Engineer: The target is a DUF6922 domain-containing protein from Candidatus Sungbacteria, possibly just one domain of it. Its sequence is METSMRVASLPEFFRPILWSYDMRQIDIWRDKKTIIVQSLNYGDLEHWQWLVRTYGREEIKKLLAEIPITEFRPRVRRLIMLIFGIEVFSHASRSTH

The binder is a nanobody, numbered sequentially along its chain, and starts as QVQLQESGGGLVQAGGSLRLSCAAAGRTSSILEMGWFRQAPGKEREFVGTMDWSSGSTYYADSVKGRFIISRDNAKNTVYLQMNSLKPEDTAVYYCAAKVPTSSGPRRTNYWGQGTQVTVSS

Structure prediction before any mutation:
């Protein structure tokens, strides 16, 4: 993991969709899940393209298989499935069953 | 620990202008960034624009860029939203937000005002 990377490497157009975070302290590898979820939920084409260039389609697909469908807004779910080749999202996890 | 109060909302005809204010009180020295969001009925809250408090640097949503201007009054701990060339699509409750540090990590604590209604008639 590159511990020397700084928020300055994350493009400024992420500010609106990462408002709840200090972009100067975001690590694009450590915080990959957050960046992907926020971009797919609230980002536009530029955000989605940046994700693919940075993480790769296979890594995004692998991570998406682990994220419950409820983390995604209904209006983006079908598009995510089409673009990343996913037939179903995982269900929300349950603690015992 | 930070209280925000919006004002300046109202009814205006399309093409008109309004200026919203957001006064911050409390531990205002910890504010890192202030911004504006809006929520139309039946829609999710939408980013409008933001200002970094130390540098004054601004960033706007494409839908308002060139029409809306964020400014501040340092002495009054107040941020403004000048809304020009208003459209019916701008009708929403407008919320002020302030971003402050947490104890650690990249996530920040957000404080929100109660909102002010802006209605743009055609």
């Amino acid at each position: 993991m590159e511990t020397s990377m700084r928020v300055a490497s994350l493009p400024e157009f992420f500010r609106p969709i990462l408002w709840s975070y200090d972009m100067r302290q975001i690590d694009i590898w450590r915080d990959k899940k957050t960046i992907i979820v926020q971009s797919l939920n609230y980002g536009d084409l530029e955000h989605w393209q940046w994700l693919v260039r940075t993480y790769g389609r296979e890594e995004i697909k692998k991570l998406l298989a682990e994220i419950p469908i409820t983390e995604f807004r209904p209006r983006v779910r079908r598009l995510i499935m089409l673009i990343f080749g996913i037939e179903v999202f995982s269900h929300a996890s349950r603690s015992t069953h | 620990q930070v209280q925000l109060q919006e004002s300046g909302g109202g009814l205006v005809q399309a093409g008109g202008s309004l200026r919203l204010s957001c006064a911050a009180a409390g531990r205002t020295s910890s504010i890192l960034e202030m911004g504006w969001f809006r929520q139309a009925p039946g829609k999710e809250r939408e980013f409008v624009g933001t200002m970094d408090w130390s540098s004054g640097s601004t960033y706007y949503a494409d839908s308002v860029k060139g029409r809306f201007i964020i400014s501040r009054d340092n002495a009054k701990n107040t941020v403004y939203l000048q809304m020009n060339s208003l459209k019916p699509e701008d009708t929403a409750v407008y919320y002020c937000a302030a971003k402050v540090p947490t104890s650690s990590g990249p996530r920040r604590t957000n404080y929100w005002g109660q909102g002010t209604q802006v209605t743009v008639s055609s």

Where is the site?

Analyst: It centres on the target's L18–D22 loop, with helical E12, F13, R15, P16, R24, Q25 and R75, and loop residues I26, R30, D31 and R73. Every structure and binding effect here is computed, not measured.

Engineer: What does G35Q/T50N do, in the binder's CDR1 and CDR2?

Analyst: The starting design has no reliable pose, so the old contacts are unknown. Predicted binding is weaker. This candidate's placement is also uncertain, leaving no structural explanation, and the start remains the incumbent.

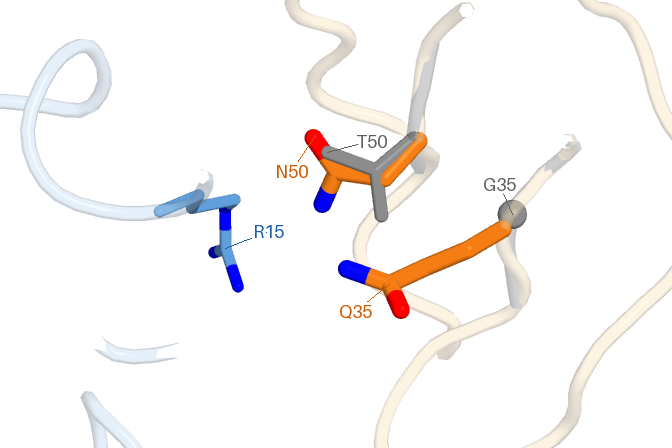
G35Q/T50N near target R15, with the old binder laid onto the new pose; old side chains are gray, new ones orange and target residues blue. Dashes in these pictures mark polar contacts in a single prediction; the text counts only contacts that most of the models share.

Engineer: And K99L/S103E/P106L, all in CDR3?

Analyst: Again there are no trustworthy contacts to start from. Predicted binding is about the same, the pose stays unresolved, and the edits are dropped.

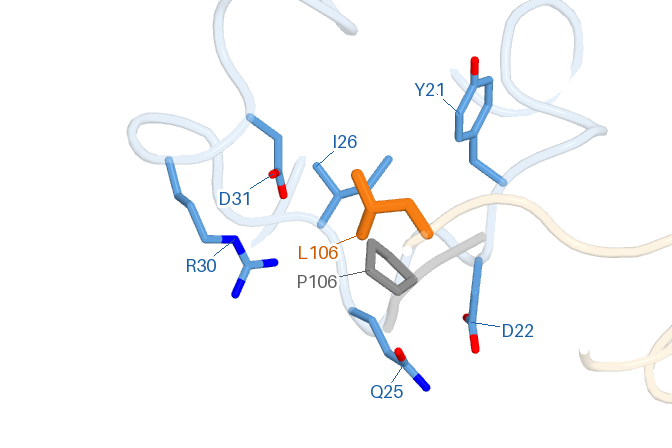
P106L with target Y21, D22, Q25, I26, R30 and D31.

Engineer: What about M34F/T102S, in CDR1 and CDR3?

Analyst: Neither old residue has a known partner. Predicted binding is stronger, making this the incumbent, and a pose emerges. F34 only grazes target W19 and S102 makes no consistent contact, so the interface doesn't explain the gain or say which edit matters.

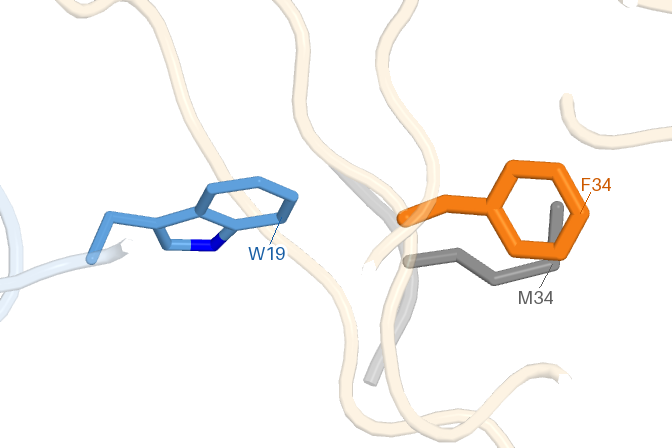
M34F beside target W19.

Engineer: Suppose P106L now comes alone.

Analyst: Binder P106 rests against target Y21 and Q25, with a backbone-to-backbone hydrogen bond to D22. The edit strengthens predicted binding and is kept. Leucine preserves those contacts and reaches I26 and D31, although binder T50 loses touch with R15. Covering more surface probably helps in this background.

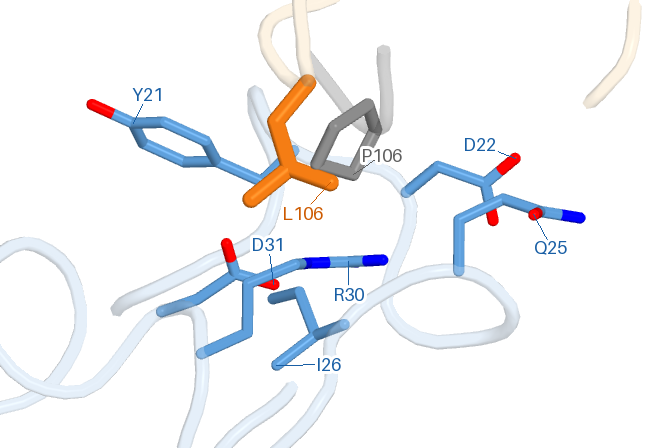
P106L among target Y21, D22, Q25, I26, R30 and D31.

Engineer: How does Y59G/N110M fare?

Analyst: Y59, in CDR2, lies across target E12, F13, R15 and P16. N110, in CDR3, touches W19 and hydrogen-bonds to S20. Predicted binding is far weaker, with no dependable pose, so the incumbent stands. Losing either the broad ring or the polar amide could be responsible.

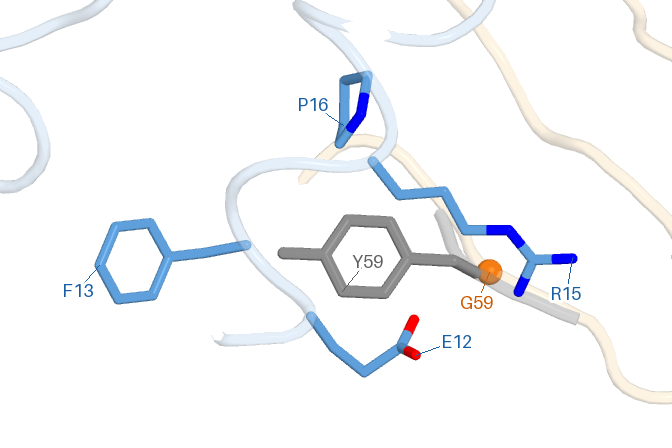
Y59G with target E12, F13, R15 and P16.

Engineer: And Y59N by itself?

Analyst: That replaces the same ring over the target's helical patch. Predicted binding becomes much weaker and the pose uncertain, so the incumbent keeps Y59. A small polar amide presumably cannot cover F13 and P16 as an aromatic face does.

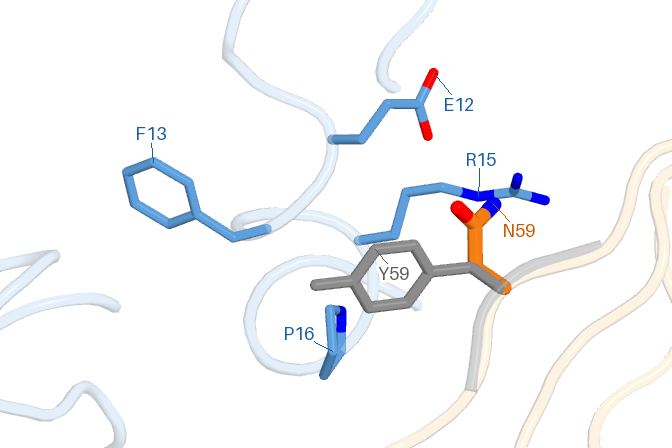
Y59N laid onto the earlier design's pose, with target E12, F13, R15 and P16.

Engineer: What happens with R108V, in CDR3?

Analyst: R108 touches target D22, forms a salt bridge with it, and makes a backbone-to-backbone hydrogen bond with S20. Predicted binding comes out stronger, giving a new incumbent. Valine retains the backbone bond and nestles against S20, Y21 and D22. Binder S57 gains a backbone hydrogen bond to R15, while E33, T50 and N110 lose interactions with W19. A compact fit along the loop seems worth more than the charge pair.

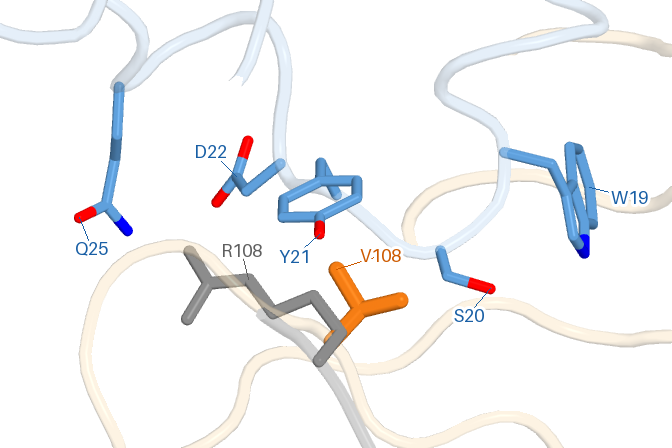
R108V with target W19, S20, Y21, D22 and Q25.

Engineer: Take L32I/G35L/L106P, two CDR1 edits plus a return to proline.

Analyst: L32 skims target D22 and R24, and G35 skims W19. L106 contacts Q25, I26 and D31 and bonds to D22's backbone. Together they yield stronger predicted binding, and all carry forward.

I32 now sits against D22, and L35 against W19. P106 holds the backbone bond and touches Y21, Q25 and I26. Binder E33 and A97 lose contact with W19, K99 shifts a hydrogen bond from W19's backbone to L18's, and N110 both touches W19 and bonds to its backbone. Leucine filling space beside the tryptophan is a plausible benefit, but no edit is isolated.

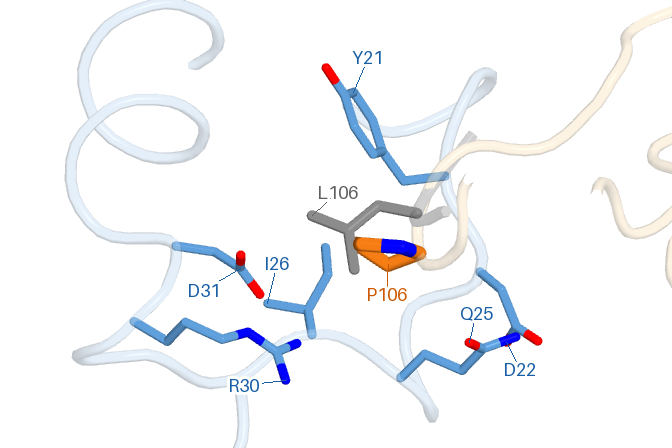
L106P with target Y21, D22, Q25, I26, R30 and D31.

Engineer: What of E33G/S54I/Y59F, across CDR1 and CDR2?

Analyst: E33 forms a salt bridge with target R15, S54 hydrogen-bonds to R24, and Y59 covers the helical patch. Far weaker predicted binding rules this candidate out. F59 keeps the ring's contacts, but G33 and I54 have no lasting partners, and binder T50 and S57 lose their hold on R15. The combined losses around the arginines may be the cause, though the missing tyrosine hydroxyl could also matter.

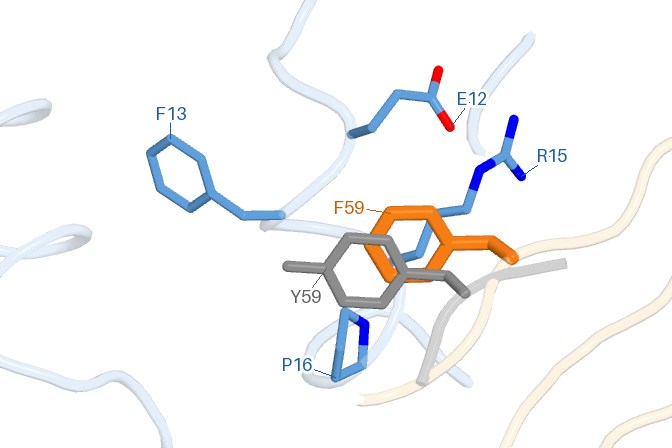
Y59F with target E12, F13, R15 and P16.

Engineer: Does E33D alone change anything?

Analyst: It shortens the acid that pairs with target R15. Predicted binding is essentially unchanged, and E33 stays. Aspartate makes no stable contact, and binder R107 loses a hydrogen bond to Y21. That salt bridge therefore looks dispensable by itself.

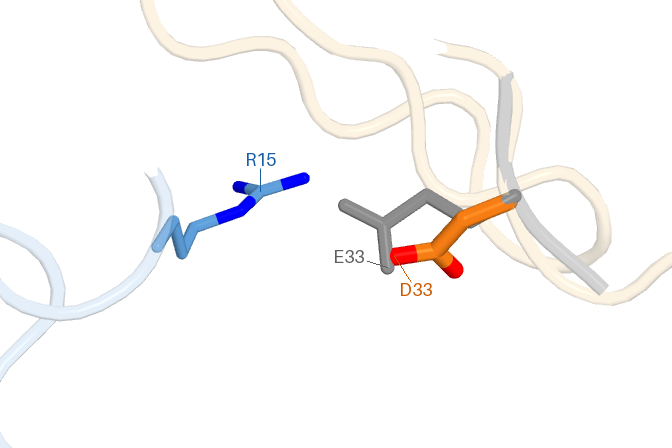
E33D near target R15.

Engineer: How about V108Y?

Analyst: V108 lies along target S20, Y21 and D22, bonded to S20's backbone. With tyrosine, predicted binding is much weaker and no credible pose remains, so valine stays. Flexible arginine and compact valine both allow the backbone bond, suggesting that a bulky, rigid ring crowds the loop.

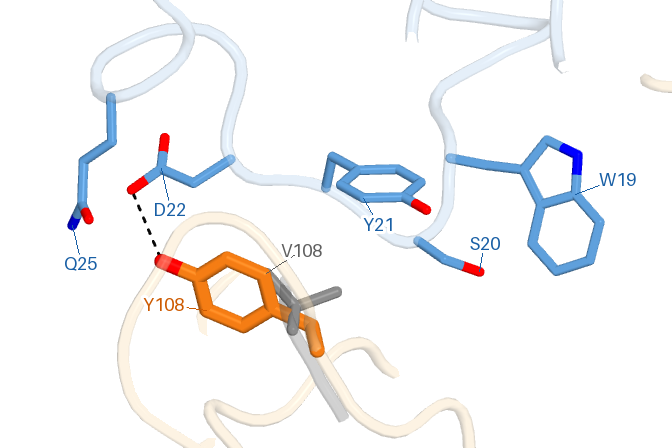
V108Y with target W19, S20, Y21, D22 and Q25.

Engineer: And N110S?

Analyst: N110 leans on target W19 and hydrogen-bonds to its backbone. The edit weakens predicted binding sharply and is discarded. Serine only brushes W19, and binder K99 loses its bond to L18's backbone. Asparagine probably has the reach and polarity to secure this stretch.

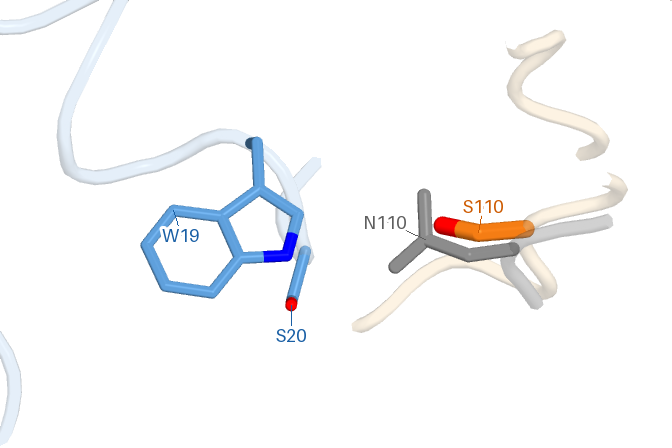
N110S beside target W19 and S20.

Engineer: What comes of I32T/V108P/N110T?

Analyst: I32 touches target D22, V108 follows S20 through D22, and N110 holds W19. Here predicted binding is far weaker, the pose is unreliable, and the incumbent is retained. Proline has no backbone NH to donate, which could disrupt the pairing with S20, and threonine lacks asparagine's amide. The edits' separate effects are unknown.

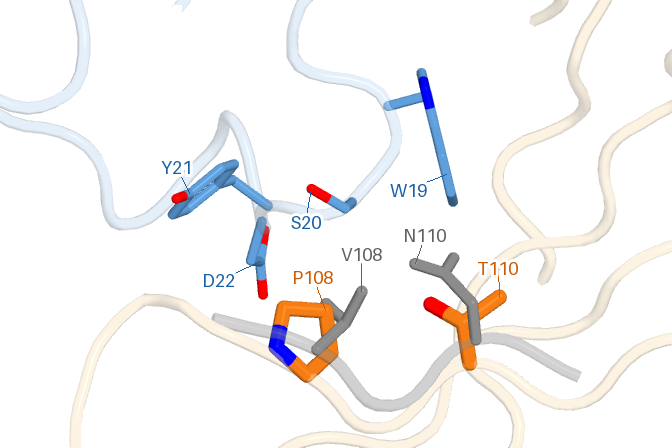
V108P/N110T with target W19, S20, Y21 and D22.

Engineer: Consider T50W/Y59K, both in CDR2.

Analyst: T50 touches target R15, which Y59 also covers along with E12, F13 and P16. The pair gives much weaker predicted binding and no convincing pose, so it is set aside. Lysine removes the ring and may bring positive charge near R15, while tryptophan may overcrowd the spot. Either could suffice.

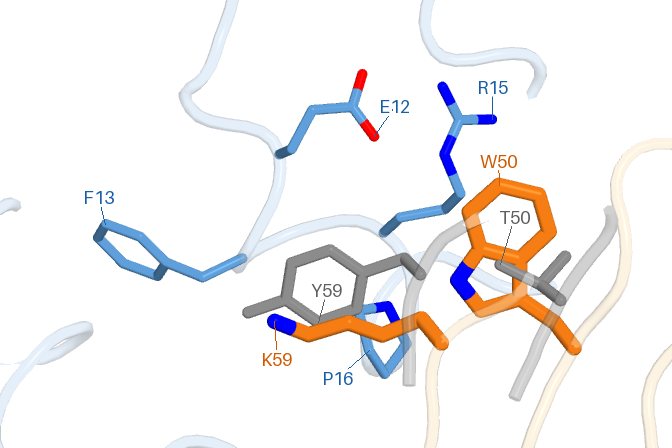
T50W/Y59K with target E12, F13, R15 and P16.

Engineer: What does D52S/S54T do in that same loop?

Analyst: Both old residues engage target R24, D52 by a salt bridge and S54 by a hydrogen bond. Predicted binding holds about level, leaving the incumbent in place. S52 just grazes R15, and T54 just grazes R24. Those bonds apparently add little, perhaps because water competes for them.

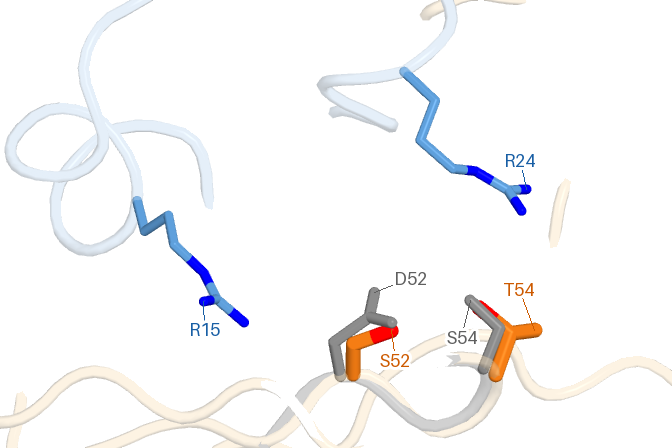
D52S/S54T with target R15 and R24.

Engineer: And M51E/T58S, also in CDR2?

Analyst: Each old residue has only marginal contact with target R15. There is no appreciable change in predicted binding, and neither edit is adopted. The replacements remain just as peripheral, which likely explains why the added acid brings no benefit.

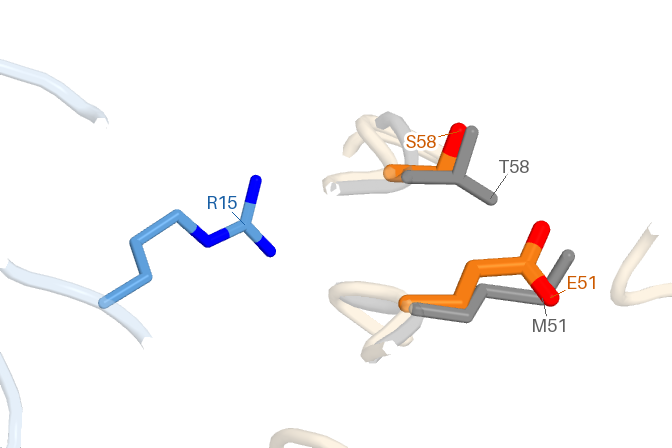
M51E/T58S near target R15.

Engineer: Which design is best overall?

Analyst: The incumbent, carrying L32I/M34F/G35L/T102S/R108V. Its predicted binding is far stronger than the start's, and its modelled interface is confident. Its sequence is QVQLQESGGGLVQAGGSLRLSCAAAGRTSSIIEFLWFRQAPGKEREFVGTMDWSSGSTYYADSVKGRFIISRDNAKNTVYLQMNSLKPEDTAVYYCAAKVPSSSGPRVTNYWGQGTQVTVSS

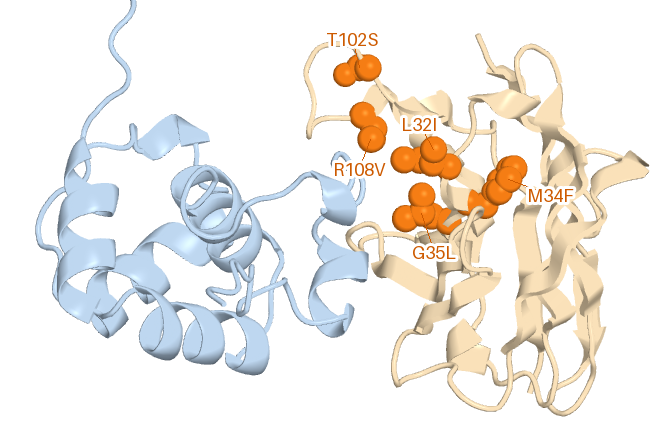
The final complex, with the target pale blue, the binder pale orange and side chains that differ from the start as orange spheres.

Engineer: So what does this target want from a binder?

Analyst: The predictions favor a close fit to its L18–D22 loop and an aromatic cover for the neighbouring helical patch. On the binder, that means compact V108 pairing with target S20's backbone, N110's amide bonding to W19's backbone, and Y59 lying across E12, F13, R15 and P16. Binder L35, F37 and K99 surround W19, I32 meets D22, and R107 engages Y21. Either proline or leucine at 106 keeps the backbone bond to D22.

Salt bridges seem secondary: binder E33 and D52 can each lose theirs with little predicted change. Framework E44 pairs with target R73 and R75, and F47 touches P16, but neither is tested. The predictions argue against losing the ring at 59, putting a bulky aromatic at 108 or shortening N110 to serine, and, less certainly, against stripping several contacts around target R15 and R24 at once.